Tuning a minibinder against a bacterial UspA domain

The starting design is an 88-residue minibinder that lies against a bacterial UspA domain-containing protein, pairing one strand with a target strand and resting its helices on the neighboring surface. Every structure and binding outcome here is a computed prediction, not a measurement.

Target sequence: MKSLNKILLNLDAAVESQHALDFAVFLAKNCSATIIAVNIVNKNVVTNLARFSDNSIAEIEVELEENGWRYLYDAEEKAKSQEARIVIIQEYGYPEQALPKLAAEYKVDMIIIGQNPQIRKDVVQGKIAEQLIEHAPCAVLVVN

Starting design: MKISKELKEELKKITVEDLFEILKKLAELYEKNEKLDAKYYFRPPSSSKDTDGVFIISFNFDNEDKKDKFFDEMIKIAEEVLKKKKKK

Predicted starting complex, target first:
Amino acid sequence: MKSLNKILLNLDAAVESQHALDFAVFLAKNCSATIIAVNIVNKNVVTNLARFSDNSIAEIEVELEENGWRYLYDAEEKAKSQEARIVIIQEYGYPEQALPKLAAEYKVDMIIIGQNPQIRKDVVQGKIAEQLIEHAPCAVLVVN
Amino acid sequence: MKISKELKEELKKITVEDLFEILKKLAELYEKNEKLDAKYYFRPPSSSKDTDGVFIISFNFDNEDKKDKFFDEMIKIAEEVLKKKKKK
């Protein structure tokens, strides 16, 4: 029997990511768990945006990095206001690879992600849930 | 909603398995209402065993009052599940 002590929370631009945050904060507060909140600057998103934008790859990376830190700081403020323990980190890479690796590295008990149900087959977002179903070293909670 | 000291102590010991049982019961309660679209996707350890399962839940989290009620109901169910388990 494994107690719920560490939660890996993926935070990105999706509205459902905020639903996932609310769930994670509720669990951390009531179950005395620690949230490890991660924002992953997704290299596939950078490449795709560069194809359809006048901005350079470097400009897009900076924008995504800045937005990612905003999500993380907002999450930290929300968790702090409810006395839930949280640690925030940002990574570069591919969420479907990074999340299982981070979960193993930090020995988390559960991964929480937000996902739009209509985009689950989207190569970028739908692929994350599919990869976690197959490769996560722990339980996964998907919040729509 | 006030959570008893006894329930707080049990929540600190909650397992992922307990949590998923609670979420499953909550989803069943709300499934009978047309507005809840909760789904549980269990991955049993048939040949592979690296994960305990996947839970997908969908509810109107954009509404603060309904969100608060969702979490309150979750606590009520947690009390039922955890008290049953302790009495064994």
């Amino acid at each position: 029997m494994k107690s719920l002590n560490k939660i890996l929370l993926n935070l990105d631009a999706a509205v459902e990511s905020q639903h996932a945050l609310d769930f994670a904060v509720f669990l951390a507060k009531n179950c005395s768990a620690t949230i490890i909140a991660v924002n992953i600057v997704n290299k596939n998103v950078v490449t795709n945006l560069a194809r359809f934008s006048d901005n350079s790859i470097a400009e897009i990376e900076v924008e995504l990095e800045e937005n990612g830190w905003r999500y993380l700081y907002d999450a930290e403020e929300k968790a702090k206001s409810q006395e839930a323990r949280i640690v925030i980190i940002q990574e570069y890479g591919y969420p479907e690879q990074a999340l299982p690796k981070l979960a193993a590295e930090y020995k988390v008990d559960m991964i929480i992600i937000g996902q739009n149900p209509q985009i689950r087959k989207d190569v970028v977002q739908g692929k994350i849930a599919e990869q976690l179903i197959e490769h996560a070293p722990c339980a996964v909670l998907v919040v729509n | 909603m006030k959570i008893s000291k006894e329930l707080k102590e049990e929540l600190k010991k909650i397992t992922v398995e307990d949590l998923f049982e609670i979420l499953k019961k909550l989803a069943e309660l709300y499934e009978k209402n047309e507005k809840l679209d909760a789904k549980y996707y269990f991955r049993p350890p048939s040949s592979s065993k690296d994960t305990d399962g996947v839970f997908i839940i969908s509810f109107n989290f954009d509404n603060e009052d309904k969100k608060d009620k969702f979490f309150d109901e979750m606590i009520k169910i947690a009390e039922e599940v955890l008290k049953k388990k302790k009495k064994k």

Binder residues G53, F55 and I57 make backbone hydrogen bonds along target V140, V142 and N144. The binder's second helix meets target F23, L27 and M110, while its third covers target D22, F23 and F26. Each mutant is built on the reference, the best design so far, and edits always name binder residues.

Problem: E64, in the binder's third helix, has no lasting contact with the target. What does E64P do?

Solution: Predicted binding is about the same. Proline also stays clear of the target, and the starting design remains the reference.

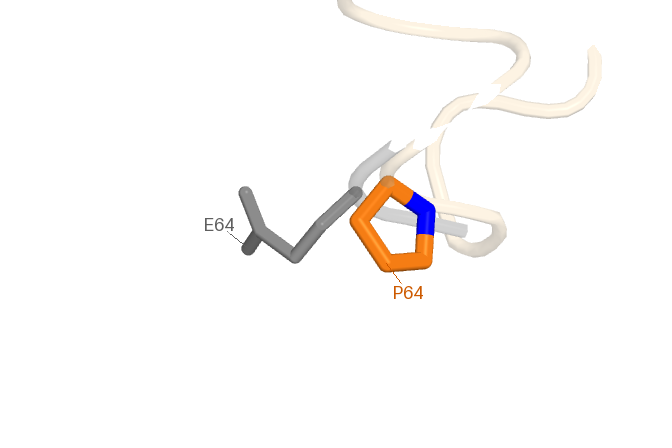
E64P, with the old side chain gray and the new one orange; target residues, blue in close-ups, are too distant to appear here. Each close-up shows one of several predicted models, with close polar atoms joined by dashes; the description keeps to bonds found in a majority of the models.

Problem: Binder F71, on the same helix, rests against target F23 and F26. How does F71R fare?

Solution: It is predicted to bind worse. Arginine reaches target F26 but loses F23, suggesting that a flexible, charged chain replaces a ring poorly on this aromatic patch.

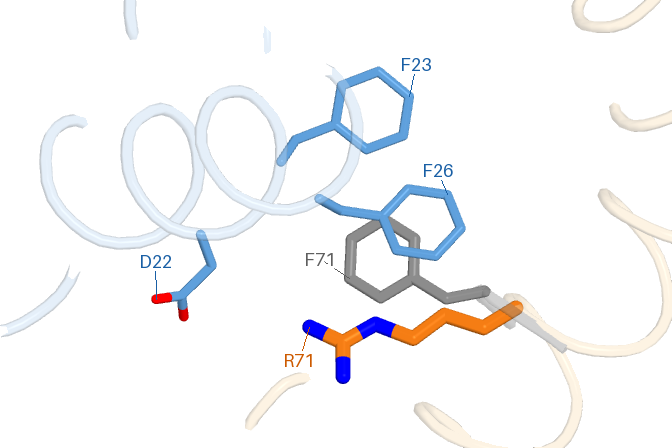
F71R with target D22, F23 and F26.

Problem: Binder L19, in the second helix, touches target L27 and M110, and S58, on the pairing strand, touches target N144. What about L19I+S58Y?

Solution: Predicted affinity increases, and this mutant becomes the reference. The isoleucine meets target L4, and the tyrosine reaches target P117. Better nonpolar packing may be the reason, but neither edit can be credited separately.

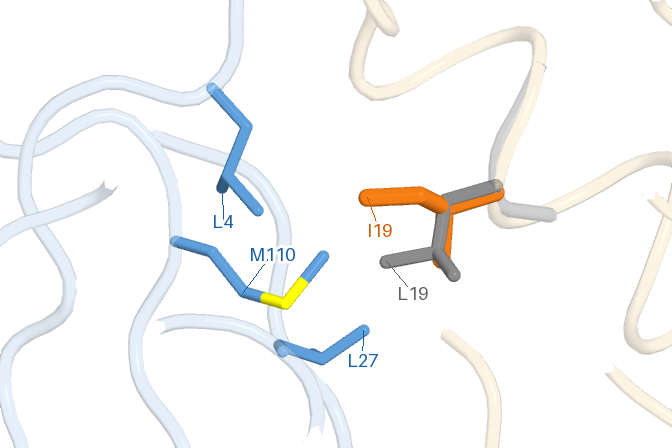
L19I with target L4, L27 and M110.

Problem: R43, in the binder's first strand, lies against target I133 and hydrogen-bonds to its backbone. What follows from R43L?

Solution: The mutant is a better predicted binder, so R43L joins the reference. Leucine gives up the hydrogen bond but stays against target I133, probably a better match for that nonpolar side chain. Binder Y41 also gains contact with target I119 and a hydrogen bond to the backbone of D122.

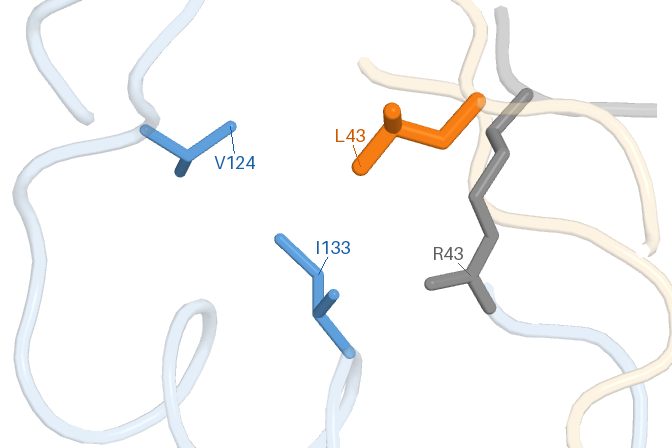
R43L with target V124 and I133.

Problem: Binder I57 pairs its backbone with target V142 and N144 and touches V143. Does I57V matter?

Solution: Predicted binding is weaker. The backbone bonds survive, but contact with target V143 disappears. Valine is one carbon smaller and probably fills the space less well.

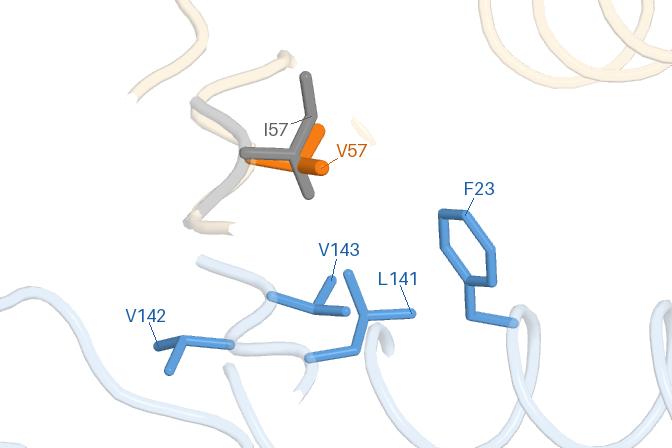
I57V with target F23, L141, V142 and V143.

Problem: Next door, binder I56 contacts target P117, V124 and V142. What does I56V do?

Solution: Predicted affinity hardly moves, and the reference stands. Valine loses target V124 but keeps P117 and V142, which seems sufficient.

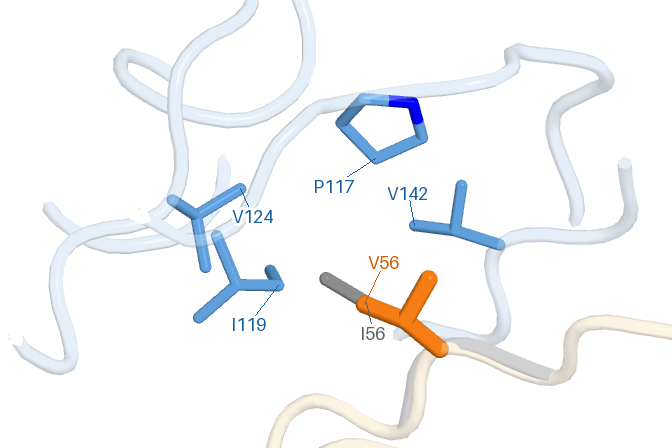
I56V with target P117, I119, V124 and V142.

Problem: Binder I57 touches target V143, and binder K67 forms a salt bridge with target D22. How does I57V+K67R compare?

Solution: It is predicted to bind far worse. Arginine keeps the salt bridge, while valine again loses target V143. That loss probably contributes, but the contacts do not clearly explain why the pair falls further than I57V alone.

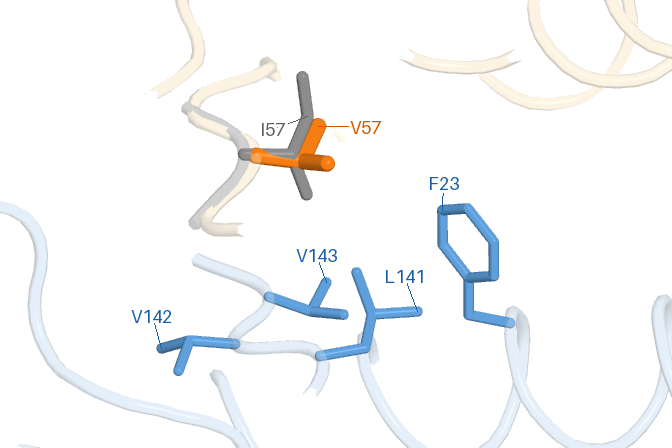
The I57V edit beside target F23, L141, V142 and V143.

Problem: Binder loop residue T51 sits against target A136 and hydrogen-bonds to the backbones of A136 and C138. Binder I56 touches target P117, V124 and V142. What comes of T51G+I56V?

Solution: The pair is predicted to destabilize the complex greatly. Glycine only grazes target A136 and C138, and valine retains just V142. Since I56V alone is tolerated, T51G is the likely cause, alone or in combination: glycine removes a side chain and may loosen the loop.

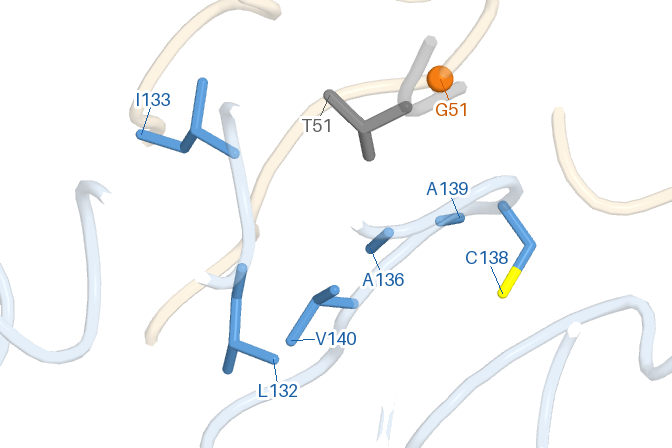
T51G with target residues including I133, A136 and C138.

Problem: Binder E64 has no stable target partner, whereas K67 pairs with target D22. What happens with E64P+K67R?

Solution: Predicted binding is essentially unchanged. Proline stays out of the interface, and arginine supplies the same positive charge to the salt bridge.

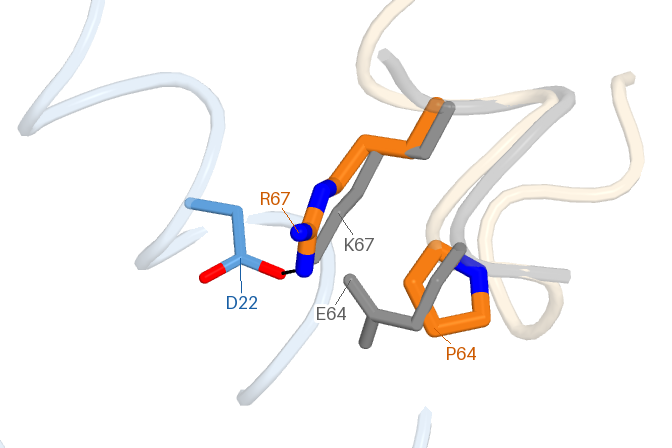
E64P+K67R with target D22.

Problem: In the reference, binder F71 contacts target D22, F23 and F26. What does F71K do?

Solution: Predicted affinity decreases sharply. Lysine touches only target F26 and forms no salt bridge with D22. As with arginine, lost aromatic packing is the likely cost.

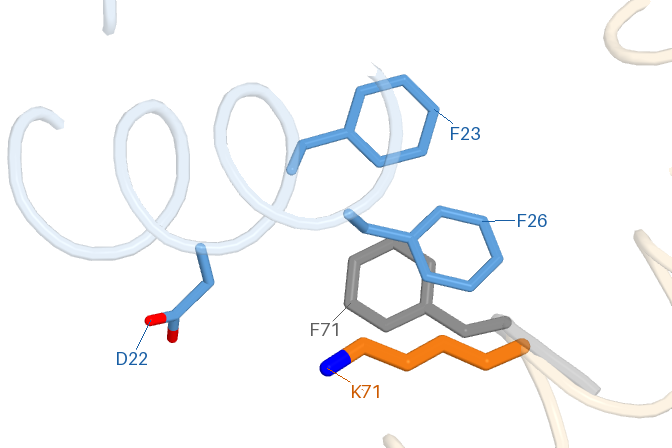
F71K with target D22, F23 and F26.

Problem: Binder K35 lies in a loop without steady target contact, while F71 covers target D22, F23 and F26. How does K35E+F71K fare?

Solution: This is a much poorer predicted binder. The glutamate finds no target partner, and the new lysine again keeps only target F26. F71K alone appears enough to explain the drop.

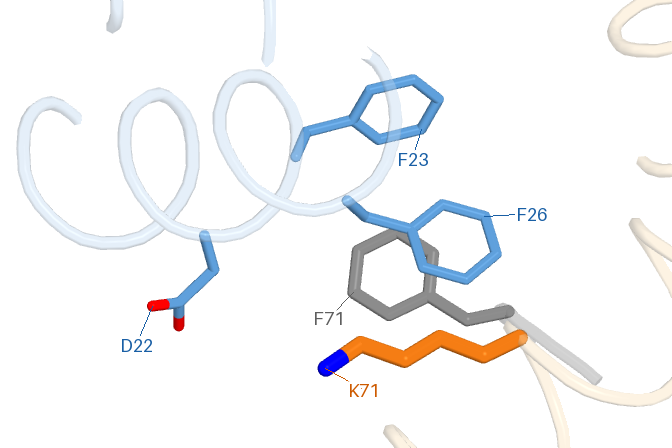
The F71K edit beside target D22, F23 and F26.

Problem: K5, in the binder's first helix, makes no persistent target contact. Does reversing its charge with K5E matter?

Solution: The mutant is predicted to bind about as well as the reference, presumably because glutamate does not engage the target either.

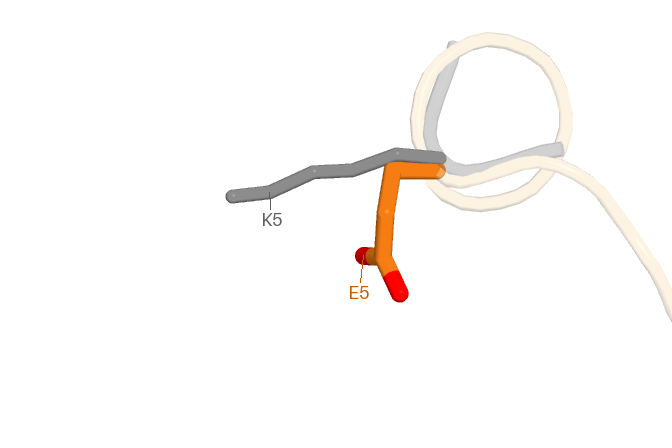
K5E, with no target residue near enough to draw.

Problem: Binder K67 leans on target D22 and pairs with its charge. What does K67R do alone?

Solution: Predicted affinity holds level. Arginine preserves both the packing and the salt bridge, so either positive side chain seems to serve.

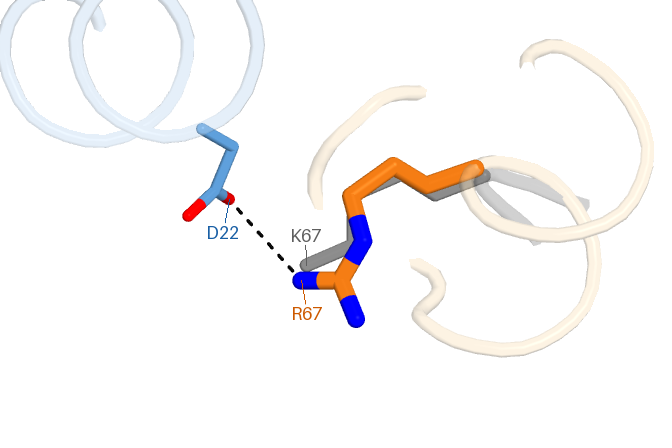
K67R with target D22.

Problem: Binder E64 still lacks a steady target contact. What does E64P do on the current reference?

Solution: Again, predicted binding barely changes. Proline gains no contact, and although it often disrupts helices, it is probably tolerated because it sits near the start of this one.

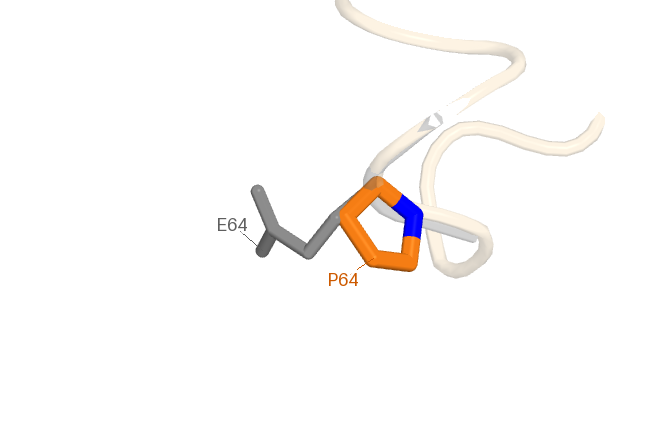
E64P, with no target residue close enough to show.

Problem: Binder I14 shares a backbone hydrogen bond with target L4 and touches C31, while binder loop residue P44 has no regular target partner. What about I14A+P44K?

Solution: These edits are predicted to destabilize the complex. Alanine keeps the backbone bond but loses target C31, and lysine adds no contact. Lost packing or a looser loop without proline could be responsible; this mutant cannot separate them.

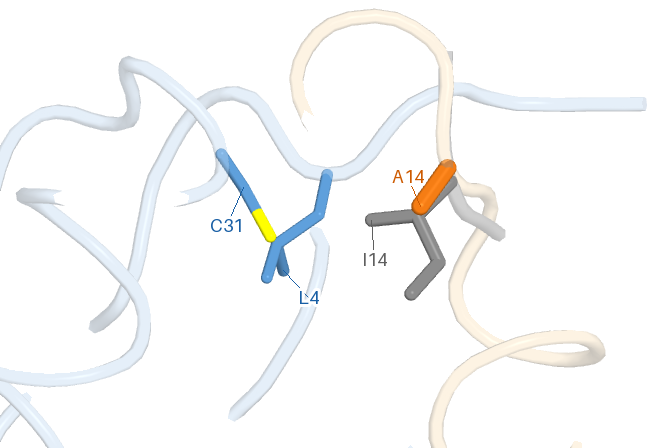
I14A with target L4 and C31.

Problem: Binder I56 meets target P117, V124 and V142, and binder K67 bridges to target D22. What does I56V+K67R give?

Solution: Predicted binding stays comparable to the reference. Valine drops target V124 and arginine keeps the salt bridge, just as each does alone.

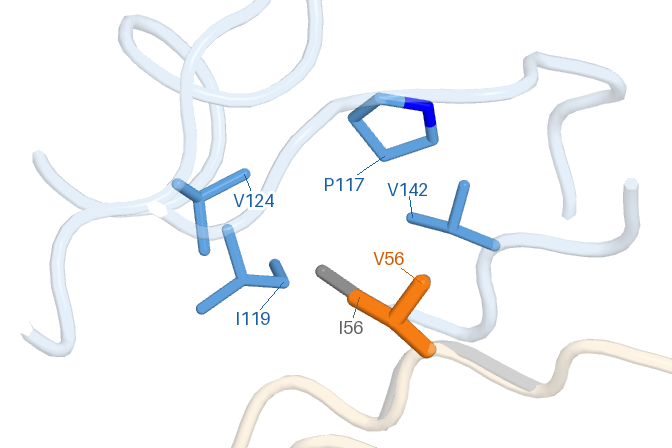
The I56V edit beside target P117, I119, V124 and V142.

Problem: Binder L11, in the first helix, touches target N30, and F20, in the second, touches target M110 and A139. How does L11Q+F20Y fare?

Solution: Predicted binding is much weaker. Glutamine makes no lasting contact, and tyrosine keeps target A139 but loses M110. Both edits add polarity where nonpolar side chains packed, so either or both may be responsible.

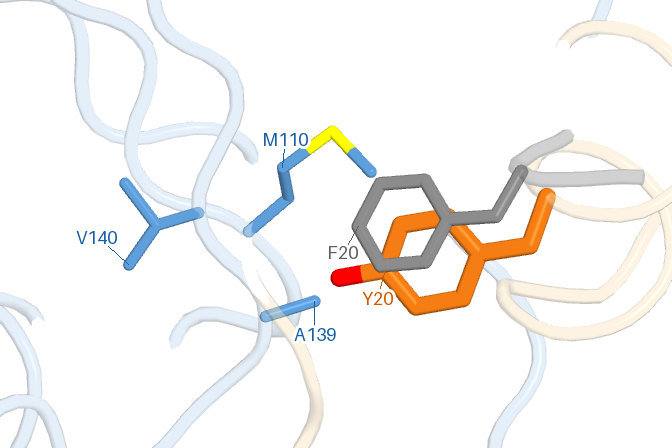
F20Y with target M110, A139 and V140.

The best design carries L19I+R43L+S58Y and is predicted to bind far better than the start, with a confidently modelled interface.

Final design: MKISKELKEELKKITVEDIFEILKKLAELYEKNEKLDAKYYFLPPSSSKDTDGVFIIYFNFDNEDKKDKFFDEMIKIAEEVLKKKKKK

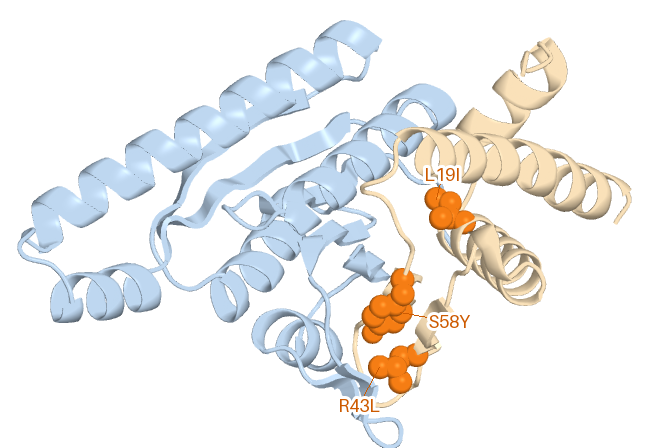
The final complex, with the target pale blue, the binder pale orange and the side chains changed by L19I+R43L+S58Y as orange spheres.

The predictions favor a binder that pairs a strand with target V140 through N144 and surrounds it with nonpolar packing. On that strand, position 57 prefers isoleucine to valine, while 56 accepts either. Leucine is favored over arginine at binder position 43, facing target I133, and phenylalanine suits 71, over target F23 and F26. Binder I19 and Y58 are favored as a pair, and either lysine or arginine at 67 can partner target D22.

The predictions argue against a positive side chain at binder position 71 and, on the evidence of combined edits, for keeping binder T51, I14 with P44, and L11 with F20. The edits tried at binder positions 5 and 64, outside the interface, bring no predicted gain.